# Designing a Minibinder Against a Chagasin-Domain Protein: A Worked Example

The target is the proteinase inhibitor I42 chagasin domain-containing protein from Crenobacter, and the binder is a minibinder of 66 residues.

Target sequence: MDIWKPGSLLLLASILAGCASAPPRQEAGAQRTPGAGVVLSEADNGLAVSLAPSQALLVELPAQPSTGYGWSWRMRGSALLEADGEPVFLPEKPGLAGGRGLEQWTLRARTRGQGVLVFEYRRPWEGGVPLRELSFPVRVD

Starting binder sequence: QFTAEELFSEEGLERVERLVRDNPEARKPFEWIVRQYRASSPAGRQRIALMMQALYREMEAQARAQ

The structures and the direction of every binding change described here are computed predictions; none has been confirmed by measurement.

Trial 1. The mutation is M51T, in helix 4 of the binder. In silico, the M51T variant's predicted affinity declines sharply relative to the incumbent, here the starting design, which stays in place. M51 lies against the target's P65, G68, P124 and W125. With T51 the model no longer settles on a reliable placement, so no new contacts can be read. A plausible reason is that threonine is shorter and more polar than methionine, and so a poorer filler for this largely nonpolar patch.

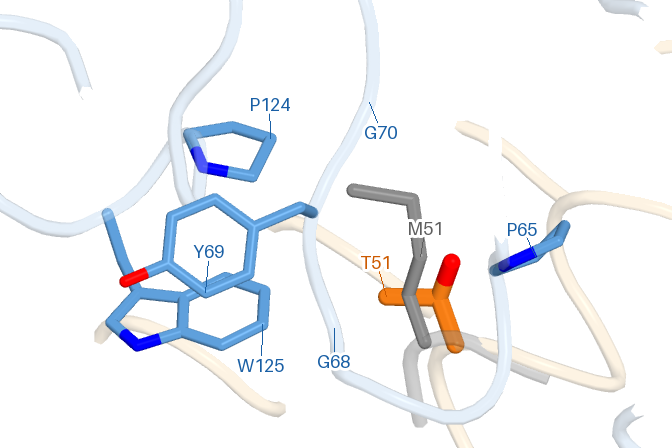
Close-up of M51T, with the old side chain in gray, the new one in orange and the target's P65, G68, Y69, G70, P124 and W125 in blue. Here and below, any dashes link polar atoms that lie close in one sampled model; some don't hold up in repeat predictions, and the text doesn't count them.

Trial 2. The mutation is S40A, in the loop before helix 4. Summary for S40A: a predicted neutral change, and the incumbent is kept. S40 only grazes the target's E86, and A40 does the same, although the modelled pose moves somewhat. The hydroxyl lost here probably contributes little, since the serine makes no hydrogen bond to the target.

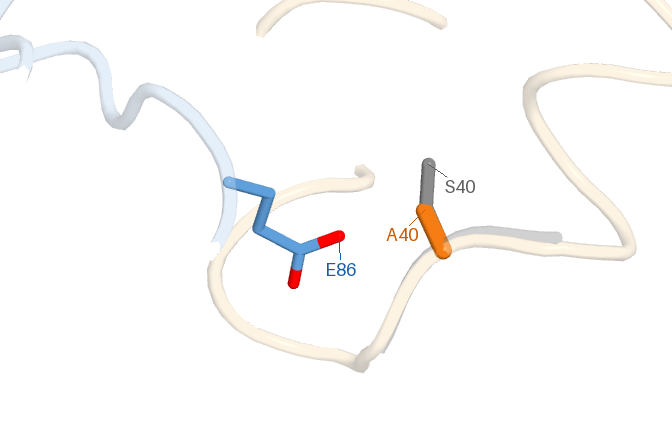
Close-up of S40A beside the target's E86.

Trial 3. The mutation is E58D, in helix 4. The predicted affinity of the E58D variant, set against the incumbent, comes out about even, so the incumbent remains. E58 forms a salt bridge with the target's R123, and D58 forms it too. Elsewhere, the binder's R57 gains a hydrogen bond to the backbone of S66, while E31 loses its packing on I3. The likely reason for the small effect is that aspartate, though shorter, carries the same negative charge.

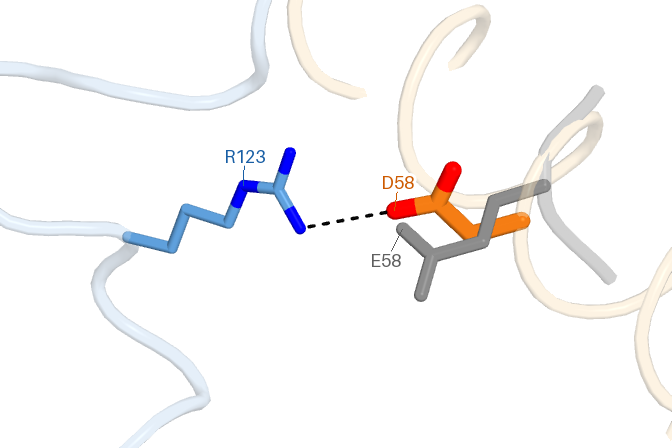
Close-up of E58D beside the target's R123.

Trial 4. The mutation is P29G, in helix 3. The predicted binding change for P29G is an increase, and the variant becomes the new incumbent. P29 packs on the target's W125, whereas G29 makes only slight contact with P124 and W125. The whole pose shifts: L13, V16 and F30 let go of the target's W4, while R47 now packs on F89, L50 packs on S66, and R57 hydrogen-bonds to the backbone of S66. Glycine's small size may permit this rearrangement, but the contacts do not prove it.

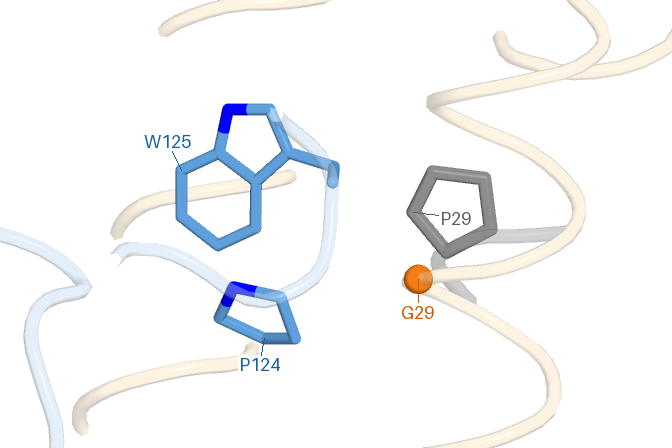
Close-up of P29G beside the target's P124 and W125.

Trial 5. Two mutations come together: E25T, in helix 3, and Q62K, in helix 4. Introduce the pair and what you get is a predicted improvement in binding, so both are carried forward in a new incumbent. E25 only brushes P124, W125 and G127 of the target, whereas T25 packs on E126. Residue 62 has no lasting contact with the target before or after. Removing a negative charge near the acidic E126 may help, but no variant separates the two mutations, so neither can be given the credit.

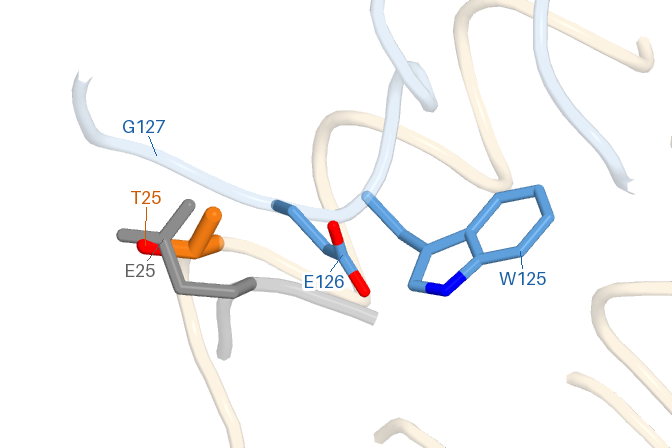
Close-up of E25T beside the target's W125, E126 and G127.

Trial 6. The mutation is R47L, in helix 4. R47L, when placed in the incumbent, is predicted to shift binding to the target strongly in the unfavorable direction, and it is not kept. R47 packs on the target's P65, F89 and E103 and also forms a salt bridge with E103. L47 still packs on all three and adds P87, but it has no charge to offer E103. That missing charge is the likeliest reason for the drop, though L50 also loses S66 and M51 loses P65.

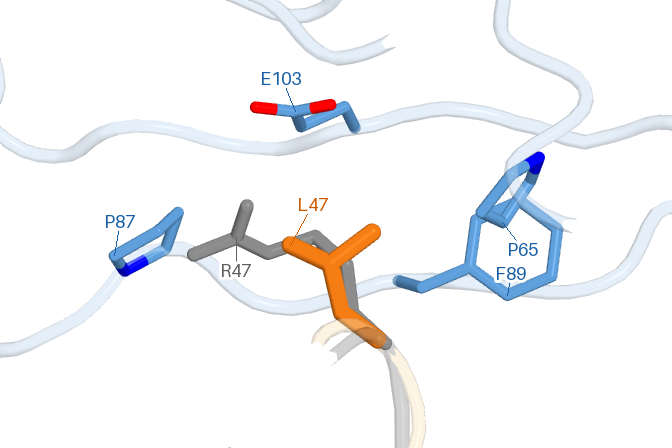
Close-up of R47L beside the target's P65, P87, F89 and E103, with the old binder laid onto the new pose.

Trial 7. Two mutations come together in helix 4: L55Y and E58V. In silico, the double variant's predicted affinity declines greatly relative to the incumbent, which stays. Y55 packs on the target's W125, as L55 does. E58 has more to lose: its salt bridge with R123, and its hydrogen bond to and packing on W125, all disappear, and V58 merely grazes R123. T25 also loses E126, and A54 loses W125. Valine's lack of charge probably matters, but the pair leaves the share of each mutation unknown.

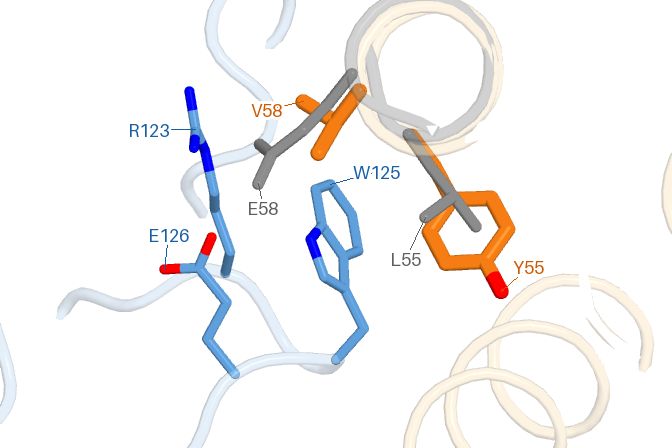
Close-up of L55Y and E58V beside the target's R123, W125 and E126.

Trial 8. The mutation is G29W, in helix 3. Summary for G29W: a large predicted setback, and G29 is retained. G29 makes only slight contact with the target's P124 and W125. With W29 the model gives no placement that can be trusted, so there are no new contacts to compare. The simplest inference is that so large a side chain does not fit here.

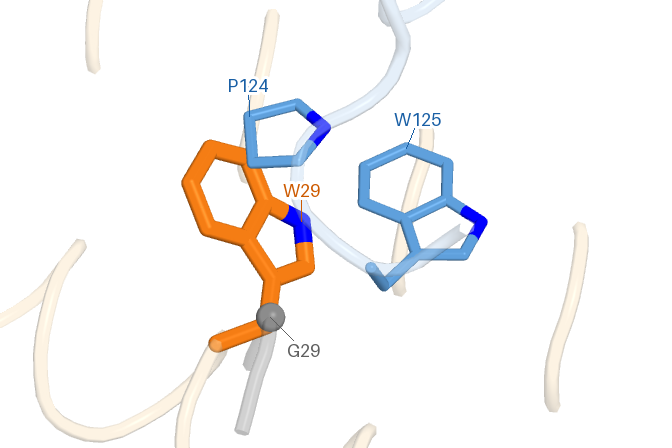
Close-up of G29W beside the target's P124 and W125.

Trial 9. Two mutations come together: T25N, in helix 3, and G44H, at the start of helix 4. The predicted affinity of the double variant, set against the incumbent, comes out behind, and neither mutation is kept. N25 gives up the packing of T25 on the target's E126 and is left with light contact to P124, W125 and G127. H44 does the opposite, turning a glancing contact with E86 into packing on E86 and P87. L50 loses S66 and M51 loses P65. The added bulk at 44 does not rescue the pair, but which mutation does the harm is unresolved.

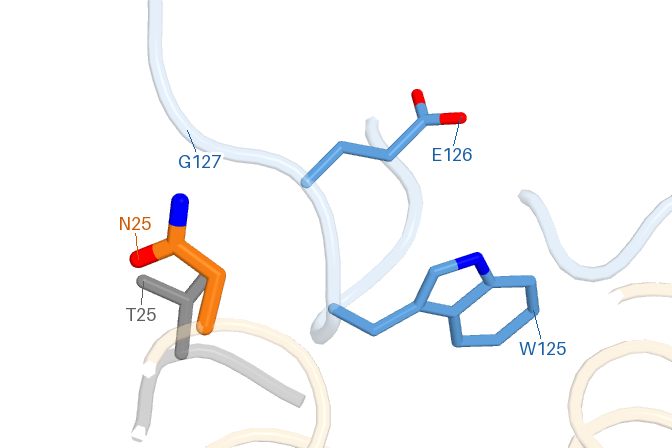
Close-up of T25N beside the target's W125, E126 and G127.

Trial 10. Two mutations come together in helix 4: Q46N and L55A. The predicted binding change for the pair is a large decrease, and the incumbent stands. N46 loses the slight touch that Q46 has on the target's P91. A55 still packs on W125, as L55 does, but with a smaller side chain. I33 and A54 also lose W125, while F30 gains it. Less nonpolar surface against W125 is a reasonable explanation, though the two mutations are not separated.

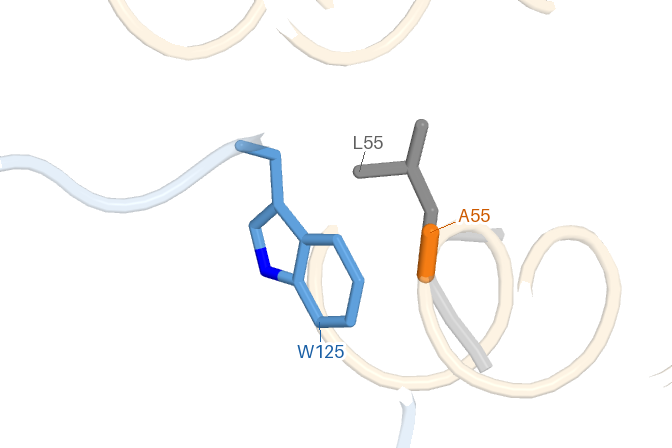
Close-up of L55A beside the target's W125, with the old binder laid onto the new pose.

Trial 11. Two mutations come together: W32F, in helix 3, and Q46Y, in helix 4. Introduce them and what you get is essentially no predicted shift in binding, so the incumbent is unchanged. F32 packs on the target's P124 just as W32 does, one aromatic replacing another. Y46 packs on F89 and its side chain hydrogen-bonds to the backbone of G98, where Q46 only touches P91. L50 loses S66. The two mutations may each be neutral or may offset one another; the contacts do not decide.

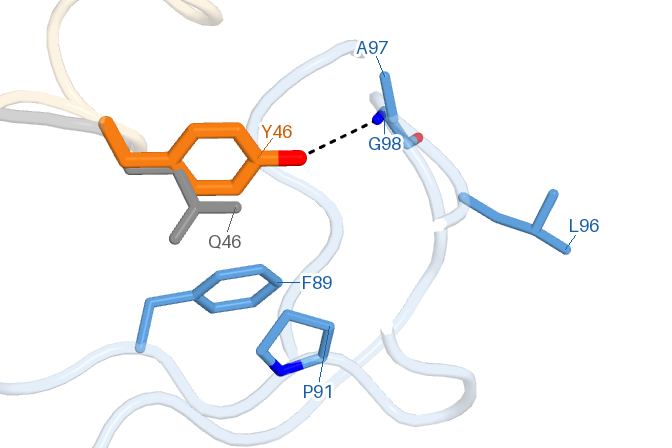
Close-up of Q46Y beside the target's F89, P91, L96, A97 and G98.

Trial 12. The mutation is S41N, in the loop before helix 4. S41N, when placed in the incumbent, is predicted to shift binding to the target unfavorably, and S41 is kept. S41 hydrogen-bonds to the target's E86 through both its backbone and its side chain. N41 keeps both bonds and packs on E86 as well, while R47 loses F89. Since the hydrogen bonds survive, the larger size of asparagine is a possible cause, but only a tentative one.

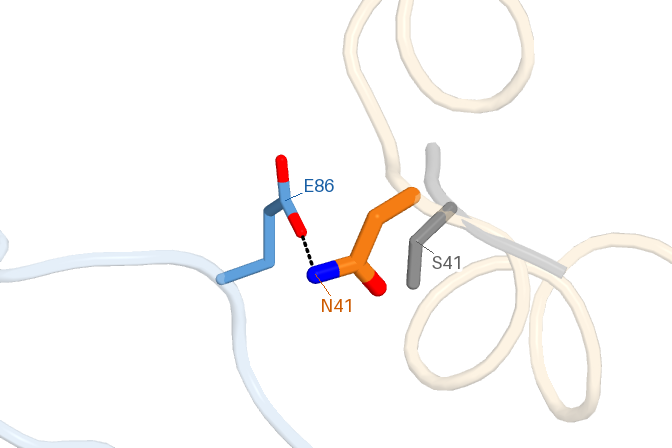
Close-up of S41N beside the target's E86.

Trial 13. The mutation is A26S, in helix 3. In silico, the A26S variant's predicted affinity is about on par with that of the incumbent, which is retained. Both A26 and S26 only skim the target's W125, and A54 loses its packing on that same residue. A small side chain replaces another small one at the margin of the contact, which probably explains the minor effect.

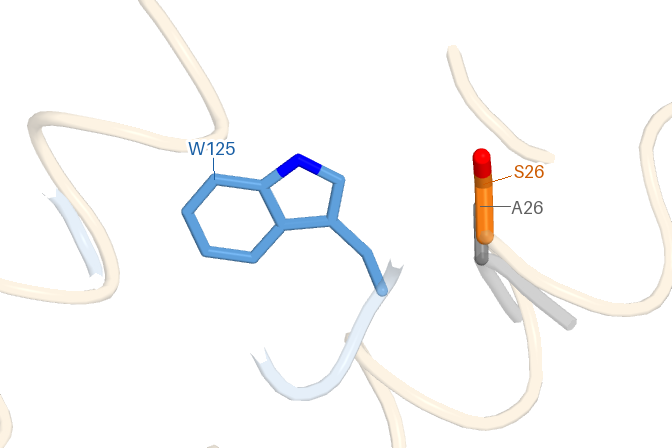
Close-up of A26S beside the target's W125.

Trial 14. The mutation is I33L, in helix 3. Summary for I33L: roughly neutral by prediction, with the incumbent left as it is. I33 packs on the target's W125; L33 does so too and also reaches P124, while T25 gains packing on W125. Isoleucine and leucine are similar in size and equally nonpolar, so near-equivalence is unsurprising.

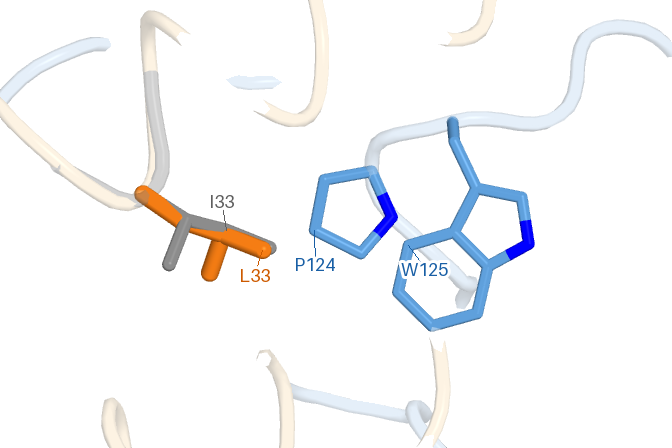
Close-up of I33L beside the target's P124 and W125, with the old binder laid onto the new pose.

Trial 15. The mutation is A54G, in helix 4. The predicted affinity of the A54G variant, set against the incumbent, comes out ahead, and the variant becomes the new incumbent. A54 packs on the target's W125, while G54 only grazes S66. The pose shifts, bringing W32 and M51 onto W125 and L50 onto F89. There are costs: R47 loses its salt bridge with E103, L50 loses S66, and E58 loses its hydrogen bond to W125. Glycine may simply leave room for larger neighbors to reach W125.

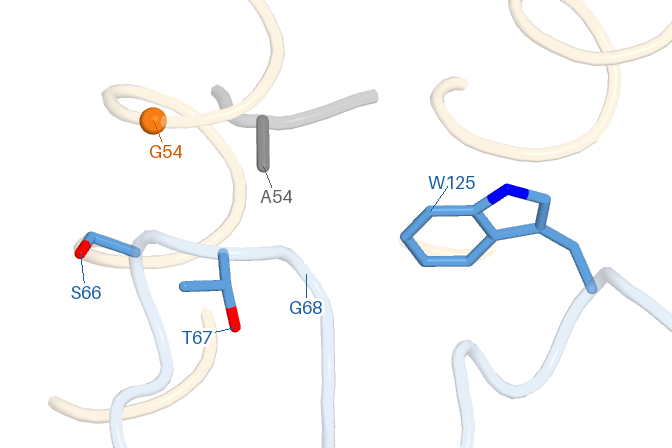
Close-up of A54G beside the target's S66, T67, G68 and W125.

Trial 16. Two mutations come together: R15E, in helix 2, and S41T, in the loop before helix 4. The predicted binding change for the pair is a decrease, and neither is carried forward. Residue 15 has no lasting contact with the target in either form. T41 keeps both hydrogen bonds to E86 and adds packing on it. Meanwhile M51 loses P124 and W125, L55 loses W125, and K28 gains W125. The losses around W125 fit the decline, but its source cannot be assigned to one mutation.

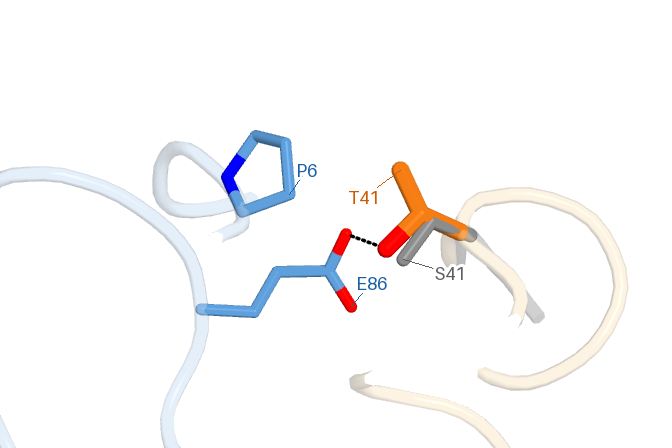
Close-up of S41T beside the target's P6 and E86.

Trial 17. The mutation is S41A, in the same loop. Introduce S41A and what you get is a predicted decline in binding, so the serine stays. A41 keeps the backbone hydrogen bond to the target's E86 but has no hydroxyl to make the side-chain one. S40 picks up a hydrogen bond to E86, yet M51 loses P124 and W125, and L55 loses W125. The lost polar group is a likely contributor.

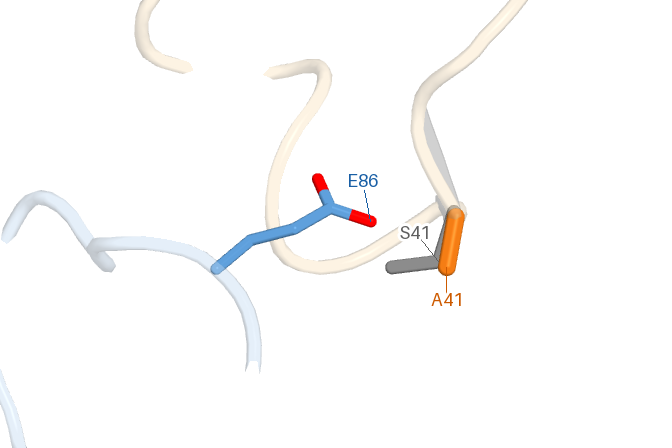
Close-up of S41A beside the target's E86.

Trial 18. The mutation is G29I, in helix 3. G29I, when placed in the incumbent, is predicted to shift binding to the target unfavorably, and G29 remains. I29 packs on the target's W125, which G29 only brushes. Contacts also appear from V20 and R27 to W4 and from V34 to I3, but T25 loses E126, and M51 loses P65 and P124. The bulk at 29 probably gains its own contact at the expense of others.

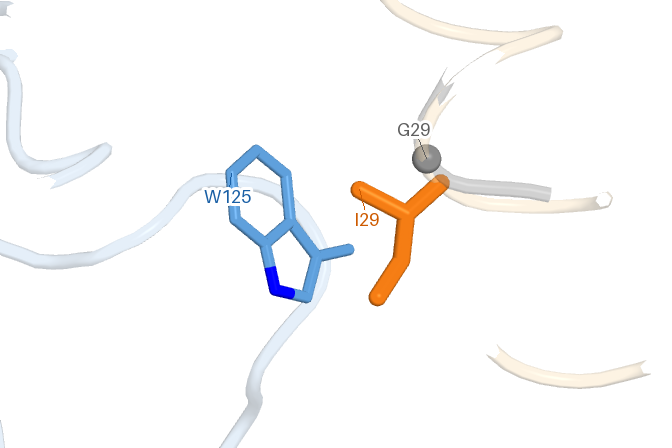
Close-up of G29I beside the target's W125, with the old binder laid onto the new pose.

Trial 19. The mutation is G29Y, at the same position. In silico, the G29Y variant's predicted affinity declines severely relative to the incumbent, which is kept. Y29 packs on the target's P124 and W125, and the pose shifts. R47 gains P87 and a salt bridge with E103, and T25 trades E126 for W125, but W32 loses both P124 and W125. The large ring at 29 may be displacing W32.

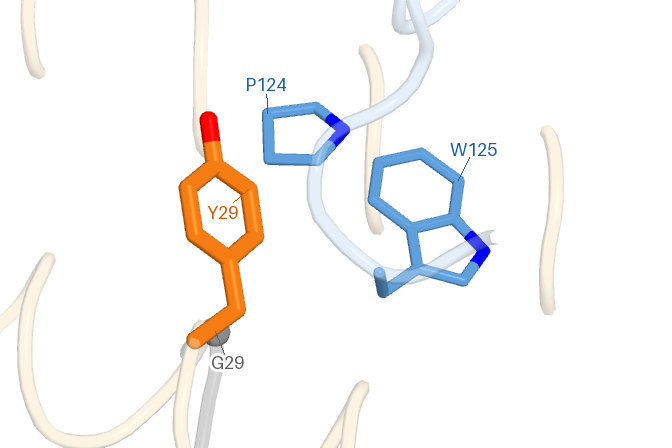
Close-up of G29Y beside the target's P124 and W125, with the old binder laid onto the new pose.

The overall best is therefore the incumbent from trial 15, which carries P29G, E25T, Q62K and A54G. It is predicted to bind far better than the starting design.

Final binder sequence: QFTAEELFSEEGLERVERLVRDNPTARKGFEWIVRQYRASSPAGRQRIALMMQGLYREMEAKARAQ

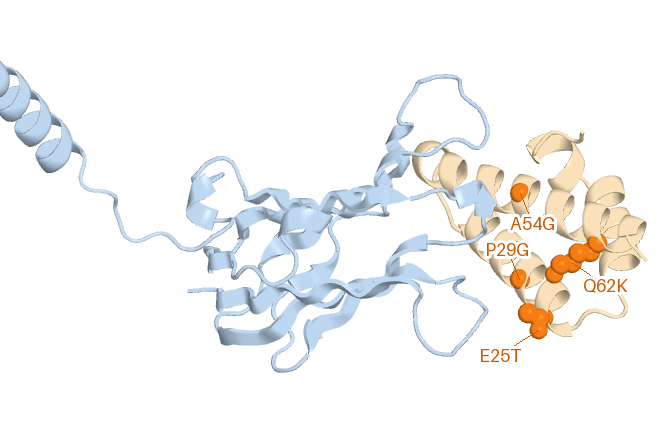
The whole final complex, with the target in pale blue, the binder in pale orange and the side chains that differ from the start shown as orange spheres.

## What this target wants from a binder

The predictions favor a nonpolar surface around the target's W125, P124 and P65. M51 is central to it, and threonine there is strongly disfavored. Position 33 accepts isoleucine or leucine. L55 looks worth keeping, though both of its replacements were tried alongside other mutations.

They also favor small residues where the helices need room. At position 29, glycine is preferred to proline, isoleucine, tyrosine and tryptophan, even though some of these make more contact themselves. Glycine is also preferred to alanine at 54. A new contact is no guarantee of a better interface.

Charge should complement the target. Arginine at 47 suits E103, even when no salt bridge is modelled, and leucine is a poor substitute. An acid at 58 suits R123: aspartate serves about as well as glutamate, while valine was tried only together with L55Y. At 41, serine hydrogen-bonds to E86; alanine and asparagine are each disfavored, and threonine fared worse in a pair. Threonine at 25 is promising, but its benefit was never separated from that of Q62K.

The things to avoid are bulk at 29, loss of charge at 47 and a short polar side chain at 51. Positions 26 and 40 tolerate the small changes tried and offer little leverage.